# A nanobody against the molybdopterin synthase sulfur carrier subunit

The binder covers a largely nonpolar patch of strands on the molybdopterin synthase sulfur carrier subunit from Halteria grandinella, along with an acidic loop, a nearby helix and the C-terminal tail. All structures and statements about binding here come from computation rather than experimental measurement.

Target sequence: MASQTRRPVKLLYFASAKEFLGNLPSEDYALDDSIKTGADLIKSVKQRHADNTNFIAILDRSMIAINDEYVYELATVVLKGGEEVAIIPPISGG

Starting nanobody sequence: QVQLQESGGGLVQAGGSLRLSCAASGNTSSISLMGWYRQAPGKEREFVAAIFTSGRSMYADSVKGRFTISRDNAKNTVYLQMNSLKPEDTAVYYCASIDDGYWGQGTQVTVSS

Computed backbone of the complex, before any changes:
């Protein structure tokens, strides 16, 4: 029986989220079977970067948009594959 | 680099309206998300609204239904229509290129009773 694999999501990193990842603006992110929802996705991203405390702190404060729509409750969004997921941190400064 | 120029701020009575503009110039081809933030005295800058090049938009809960963000891609200009203004909306409003975190100089909006 052929395996069904969802297309990767495209993570888009803005401002300090991009900076704390070495100026990485985007990446394709594979959806393994443990990732069902937007909440699962963010948990997976945090686990991958667990030793990057600055990135984790910014991610925890970031607005998340999926396919250009702000998501209030990430657990309510079931990922189908191929979504664009924007990580938009608060922009502080002067 | 991108340069951002805000305009349209001012003094308005509560319940009134203002329209802010932000013209982007310089290397604008990489900008996919522009928006507005605001900062009241003694408070941190907070998100107000943002718009993708596709025209899809996002709003903070405190402004939904009263503010509308729009974009003229040909002019590299983003607008914020602010209706039903409240004294709590008093702040310096900053245009941002959210992609790289660039800011304009800000425009003061003051809403009086």
């Amino acid at each position: 029986m052929a395996s069904q694999t969802r297309r990767p999501v495209k993570l888009l990193y803005f401002a300090s989220a991009k900076e704390f990842l070495g100026n990485l603006p985007s990446e394709d992110y594979a959806l393994d079977d443990s990732i069902k929802t937007g909440a699962d996705l963010i948990k997976s991203v945090k686990q991958r970067h667990a030793d990057n405390t600055n990135f984790i702190a910014i991610l925890d404060r970031s607005m998340i948009a999926i396919n250009d729509e702000y998501v209030y409750e990430l657990a309510t969004v079931v990922l189908k594959g191929g979504e664009e997921v924007a990580i938009i941190p608060p922009i502080s400064g002067g | 680099q991108v340069q951002l120029q805000e305009s349209g701020g001012g003094l308005v009575q509560a319940g009134g309206s203002l329209r802010l503009s932000c013209a982007a110039s310089g290397n604008t081809s990489s900008i996919s998300l522009m928006g507005w933030y605001r900062q009241a005295p003694g408070k941190e800058r907070e998100f107000v609204a943002a718009i993708f090049t596709s025209g899809r938009s996002m709003y903070a809960d405190s402004v939904k239904g009263r503010f509308t963000i729009s974009r003229d891609n040909a002019k590299n200009t983003v607008y914020l229509q602010m209706n039903s203004l409240k004294p709590e909306d008093t702040a310096v409003y900053y245009c941002a290129s959210i992609d790289d975190g660039y800011w304009g100089q800000g425009t003061q909006v003051t809403v009086s009773s």

Numbering is sequential along each chain and follows no antibody scheme. In the starting model, target Phe14, Met63 and Ile88 form the nonpolar patch, Asp68 and Glu69 lie in the acidic loop, Lys18 sits on the helix and Ile91 belongs to the tail. Each candidate is made from, and compared with, the best design so far, called the template. All changes are in the binder.

## Contacts of the three CDR loops

The first candidate carries Asp99Tyr in CDR3. The aspartate rests against target Phe14, and its backbone hydrogen-bonds to target Ala15 and Lys18. The change is predicted to weaken binding greatly, and the template is kept. No reliable complex emerges, so there are no new contacts to explain why tyrosine fares poorly in this sequence.

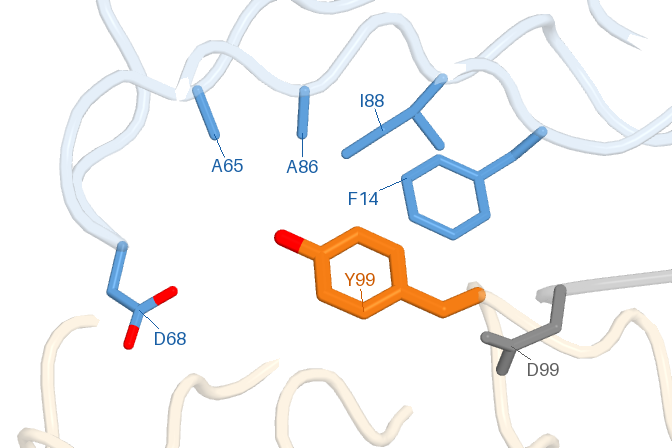
Asp99Tyr is shown with target Phe14, Ala65, Asp68, Ala86 and Ile88, with the old side chain gray, the new one orange and target residues blue. Here and below, any dashes link polar atoms that lie close in one sampled model; some don't hold up in repeat predictions, and the text doesn't count them.

Ser54Tyr replaces a CDR2 serine that only grazes target Asp68. This is expected to hurt, and it is not retained. The binder's placement becomes uncertain; one possibility is that a large ring is awkward to fit beside the acidic loop.

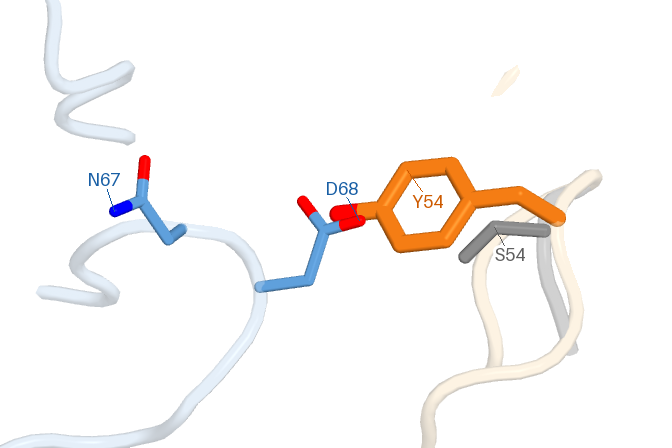
Ser54Tyr, overlaid on the earlier pose, is shown with target Asn67 and Asp68.

Leu33Tyr and Arg56Lys come together. Leu33, in CDR1, lies on target Phe14 and Ile88, while Arg56, in CDR2, leans on target Asp68 and forms a salt bridge with Glu69. The pair is predicted to be harmful and is dropped. The model settles on no dependable pose. Tyrosine may crowd the nonpolar patch, or lysine may replace arginine's broad charged group poorly, but the two effects cannot be separated.

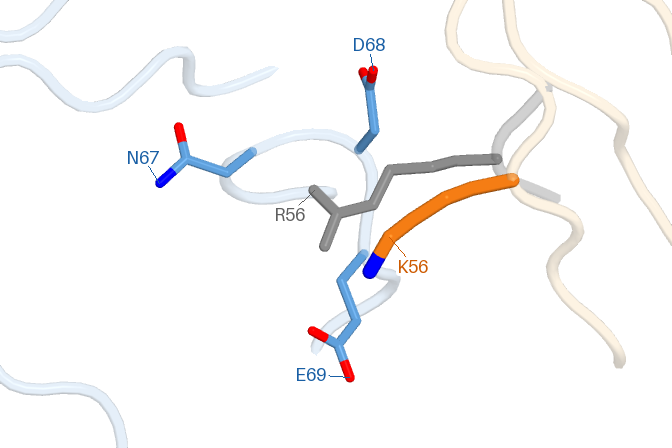
Arg56Lys is shown with target Asn67, Asp68 and Glu69.

## The CDR2 strand and the base of CDR3

The next candidate combines Tyr59Gly, at a CDR2 position with no consistent target contact, and Ile98Met, at a CDR3 position touching target Phe14 and Ile91. Together they are predicted to strengthen binding, and this candidate becomes the template. Gly59 brushes target Tyr72, Met98 keeps only the Ile91 contact, and binder Phe52 now reaches target Ala65. A small resettling of the binder could account for the gain, though neither change can be credited alone.

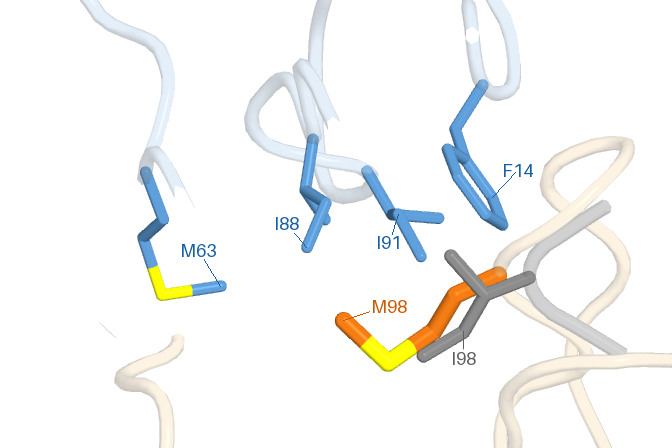
Ile98Met is shown with target Phe14, Met63, Ile88 and Ile91.

Gly59Asn and Ala96Gly alter two residues in light contact, the first with target Tyr72 and the second, in CDR3, with target Ile91. The combination is expected to hurt and is discarded. Asn59 skims target Tyr70, and Gly96 has no steady partner. Binder Arg45 gains target Ile91, binder Met58 gains target Ala65, and the Arg56 salt bridge moves from Glu69 to Asp68. However, Phe52 leaves Ala65, and Ser54 loses the hydrogen bond it makes to Asp68 in the template, suggesting that CDR2 sits less well.

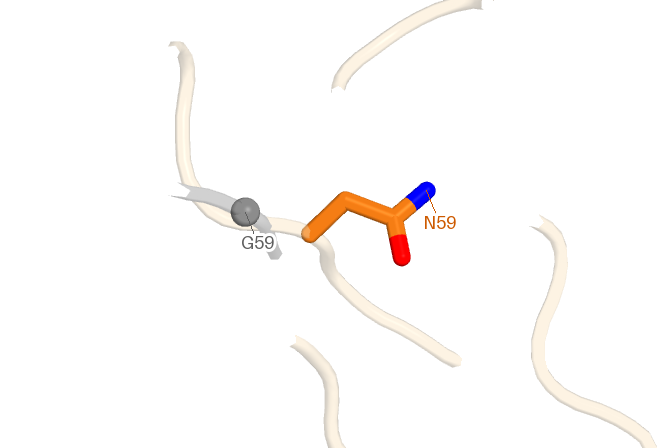
Gly59Asn is shown with no target residue close enough to be drawn.

## Beside target Ala15 and Asp68

Asp99Glu and Gly101Thr both fall in CDR3. In this template Asp99 touches target Phe14 and pairs its backbone with Ala15, while Gly101 grazes Ala15 and Ile91. Binding is predicted to weaken sharply, so neither is kept. No trustworthy pose is found. A longer acid or a branched threonine might disturb the loop's shape, but the cause is unresolved.

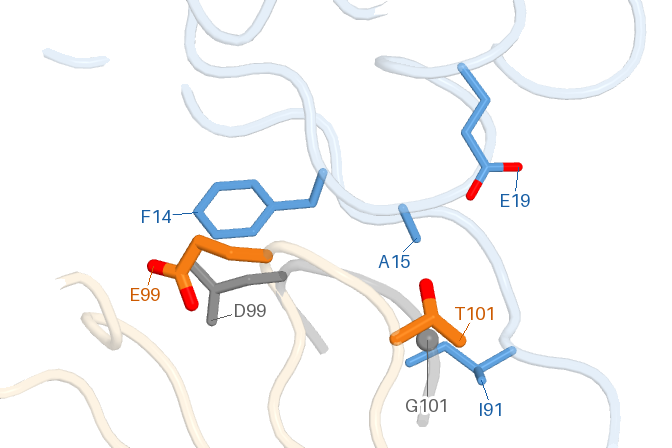
Asp99Glu and Gly101Thr are shown with target Phe14, Ala15, Glu19 and Ile91.

Phe52Asn removes the CDR2 ring that lies against target Ala65 and Asp68. It is predicted to be very harmful, and phenylalanine stays. The complex is no longer modelled with confidence, probably because a small polar amide cannot cover the surface that the ring buries.

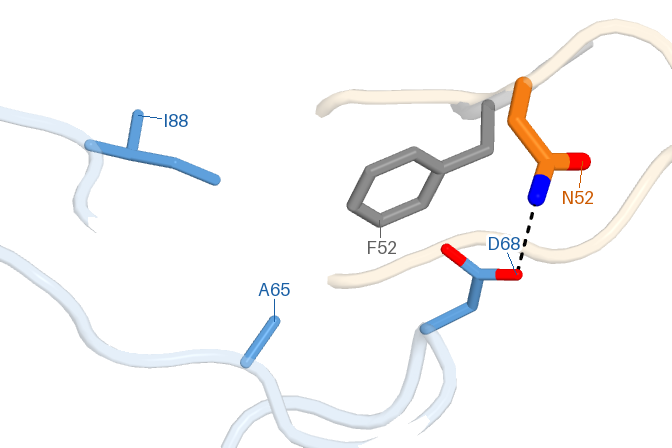
Phe52Asn is shown with target Ala65, Asp68 and Ile88.

Another candidate joins Ser54Arg to Asp99Glu. Ser54 hydrogen-bonds to target Asp68, and Asp99 contacts target Phe14 and Ala15. The pair is expected to hurt, leaving the template unchanged. Arg54 forms salt bridges with target Asp68 and Glu84, and Glu99 retains the aspartate's contacts. Complementary charges evidently do not guarantee a gain, although either change could be responsible for the decline.

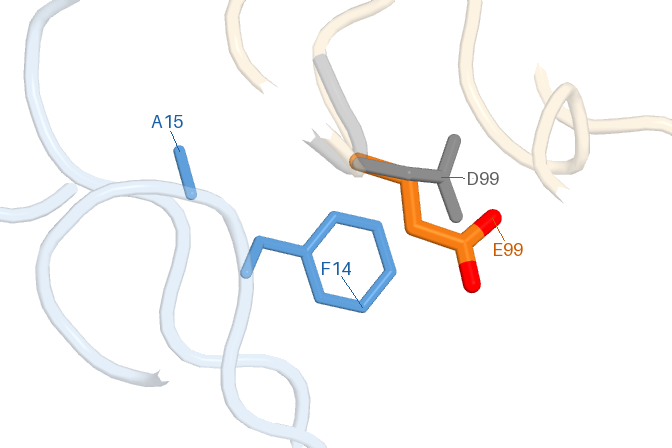
Asp99Glu, from the candidate with Ser54Arg, is shown with target Phe14 and Ala15.

Asp99Glu is then made alone, again at the residue that meets target Phe14 and Ala15. It is predicted to weaken binding and is set aside. Glutamate preserves both contacts, but binder Phe52 loses target Ala65. The longer acid seems to add nothing locally and may shift the binder slightly. It could therefore explain the preceding result without any harm from Arg54.

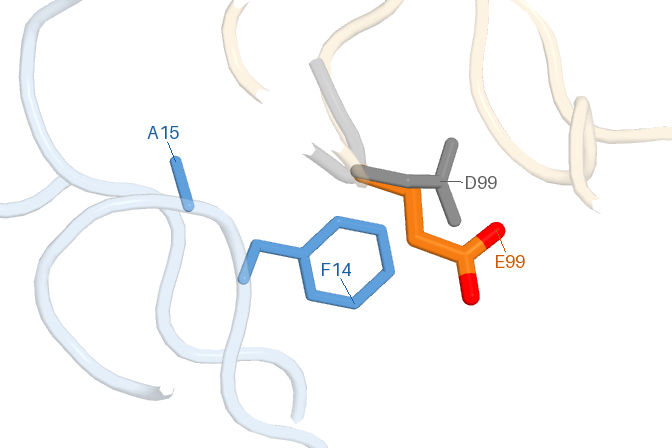
Asp99Glu alone is shown with target Phe14 and Ala15.

## The nonpolar face and the tail

Met58Phe changes a CDR2 residue that, in the current template, rests on target Tyr70. This is predicted to strengthen binding greatly, and the candidate becomes the template. Phe58 contacts both Met63 and Tyr70 of the target. At the target's tail, binder Arg45 meets Gly93 and binder Trp103 hydrogen-bonds to the Ser92 backbone, while elsewhere binder Asp61 loses its hydrogen bond to target Tyr72. A rigid, flat ring probably fills the space between Met63 and Tyr70 better than flexible methionine does.

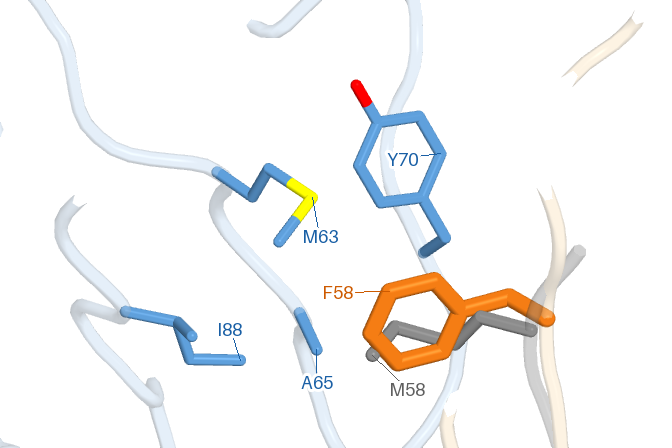
Met58Phe is shown with target Met63, Ala65, Tyr70 and Ile88.

Leu33Phe puts a ring in place of the leucine lying on target Phe14 and Ile88. The change is expected to hurt badly and is not adopted. The model cannot place the binder reliably. Considered with the earlier tyrosine candidate, this suggests a snug site where a hydrophobic side chain must also have a suitable shape.

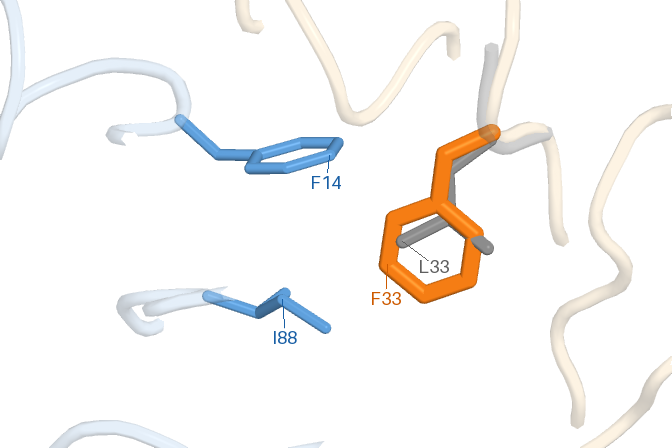
Leu33Phe, overlaid on the earlier pose, is shown with target Phe14 and Ile88.

Gly101Phe adds a side chain where glycine only skims target Ala15 and Ile91. It is predicted to be harmless but no improvement, so the template stands. Phe101 packs against both residues, and binder Arg45 moves from target Gly93 to Ile91. Meanwhile, binder Met98 loses Ile91, and Trp103 loses its hydrogen bond to Ser92. The ring appears to trade one set of tail contacts for another. Its tolerance here also argues against bulk alone as the problem in the Gly101Thr candidate.

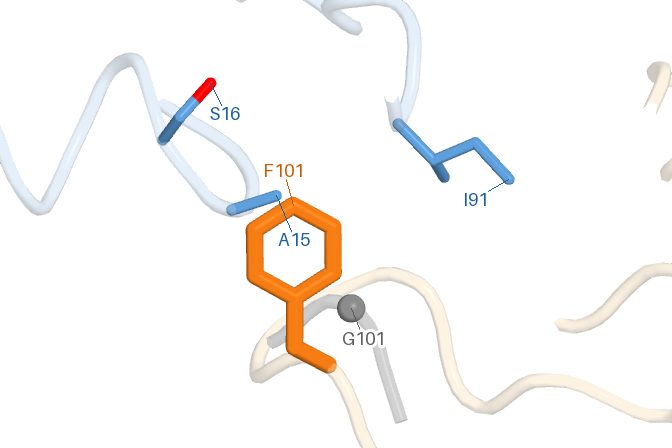
Gly101Phe is shown with target Ala15, Ser16 and Ile91.

## Around target Phe14

Ser32Gly, in CDR1, and Ala96Gly remove small side chains that lightly touch target Phe14 and Ile91, respectively. The pair is predicted to be very harmful and is rejected. Neither glycine holds a steady contact. Binder Phe58 gains target Ile88, but Arg45 loses target Gly93, and the hydrogen bonds from binder Lys64 to target Tyr72 and from Trp103 to Ser92 disappear. Glycine may loosen the support for the loops. Both candidates containing Ala96Gly fare poorly, though neither isolates it.

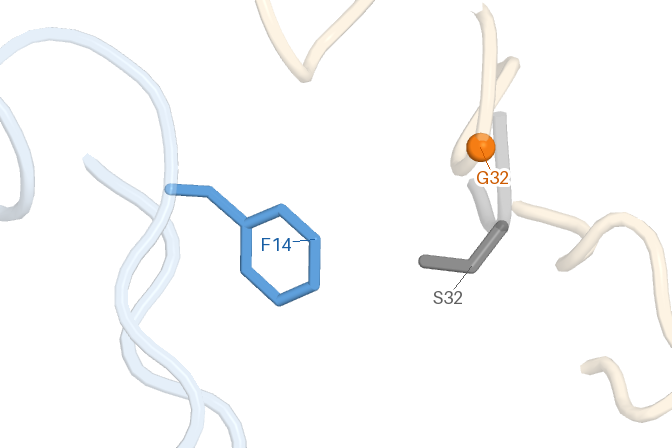
Ser32Gly is shown with target Phe14.

Thr53Ser alters a CDR2 residue with no stable target contact, and the accompanying Met98Ile restores the original residue where methionine touches target Ile91. Predicted binding is essentially unchanged, and the template is retained. Ser53 still has no steady partner, while Ile98 contacts both Phe14 and Ile91. Binder Phe52 gains target Ala86 and Phe58 gains target Ile88, but the bond from Lys64 to Tyr72 is lost. Position 98 seems to accept either nonpolar residue.

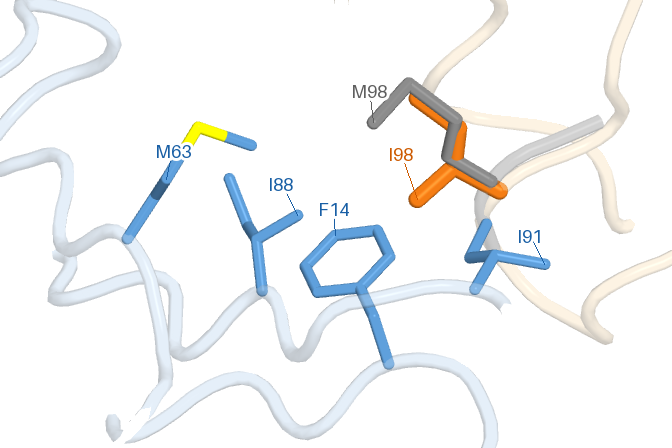
Met98Ile is shown with target Phe14, Met63, Ile88 and Ile91.

Leu33Asp and Phe52Val replace the leucine on target Phe14 and Ile88 and the ring on target Ala65 and Asp68. Together they are predicted to weaken binding severely, and both are discarded. No credible pose remains. Burying a charge on the nonpolar patch and shrinking the ring are each plausible causes.

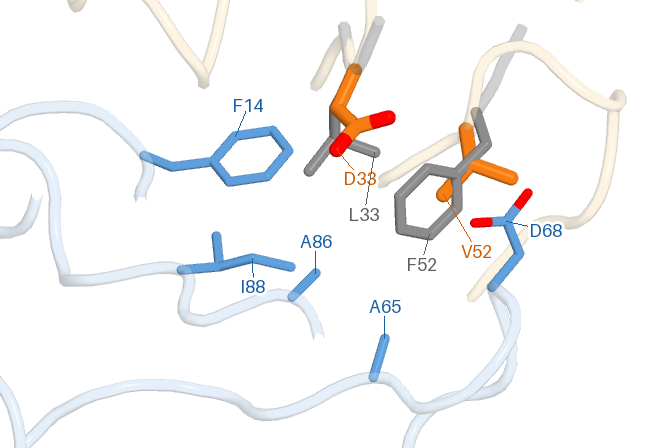
Leu33Asp and Phe52Val, overlaid on the earlier pose, are shown with target Phe14, Ala65, Asp68, Ala86 and Ile88.

Asp99Tyr returns on the current template, where the aspartate touches target Phe14 and pairs its backbone with Ala15. Here it is expected to help, and it is carried forward. Tyr99 keeps those contacts, packs against target Lys18 and hydrogen-bonds to it through the backbone. Binder Met98 shifts from Ile91 to Ile88, Arg45 leaves Gly93, and binder Asp100 loses its salt bridge with Lys18. The ring probably benefits from the nonpolar surfaces of Phe14 and the lysine's stem. Because the same change is very harmful in the starting model, its value apparently depends on the intervening changes, perhaps through firmer anchoring by CDR2.

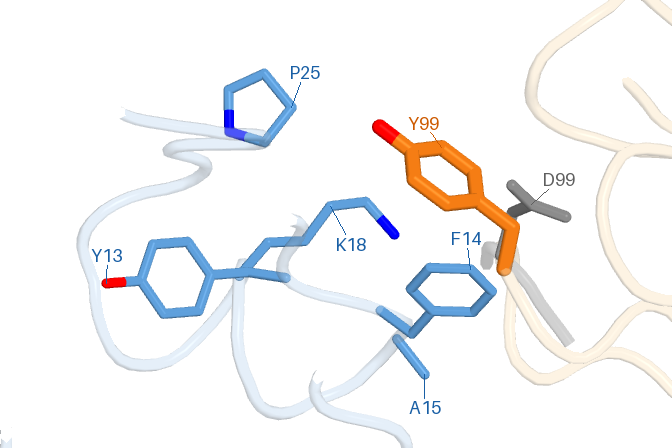
Asp99Tyr is shown with target Tyr13, Phe14, Ala15, Lys18 and Pro25.

## The complete interface

The best design overall carries Met58Phe, Tyr59Gly, Ile98Met and Asp99Tyr. Its interface is modelled with confidence, and it is predicted to bind far better than the starting nanobody.

Final nanobody sequence: QVQLQESGGGLVQAGGSLRLSCAASGNTSSISLMGWYRQAPGKEREFVAAIFTSGRSFGADSVKGRFTISRDNAKNTVYLQMNSLKPEDTAVYYCASMYDGYWGQGTQVTVSS

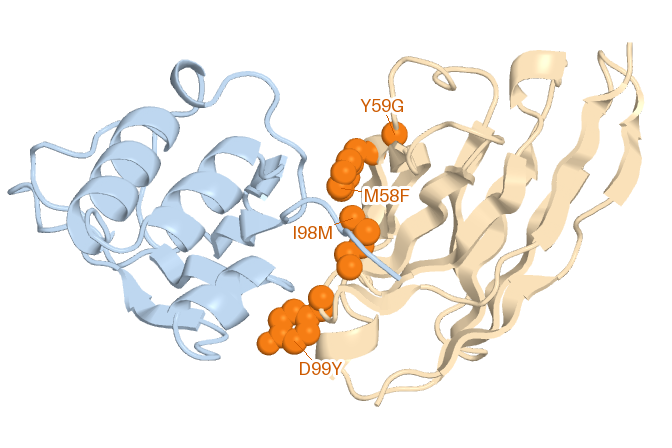
The final complex is shown with the target pale blue, the binder pale orange and side chains that differ from the start as orange spheres.

The predictions favor nonpolar side chains fitted to each part of this target: leucine at binder position 33 over Phe14 and Ile88, phenylalanine at 52 over Ala65 and Asp68, and phenylalanine at 58 across Met63 and Tyr70. Position 98 appears to take methionine or isoleucine. Tyrosine at 99 is favored beside Phe14 and Lys18, with its backbone paired to Ala15, but only in the later background. Binder Ser54 and Arg56 meet the acidic loop, while framework Phe47 covers target Met63, and Tyr37 and Trp103 hold the tail.

The predictions disfavor phenylalanine at 33, asparagine at 52, tyrosine at 54 and glutamate at 99. Evidence from paired changes also counsels caution with tyrosine or aspartate at 33, valine at 52, and glycine at 32 or 96.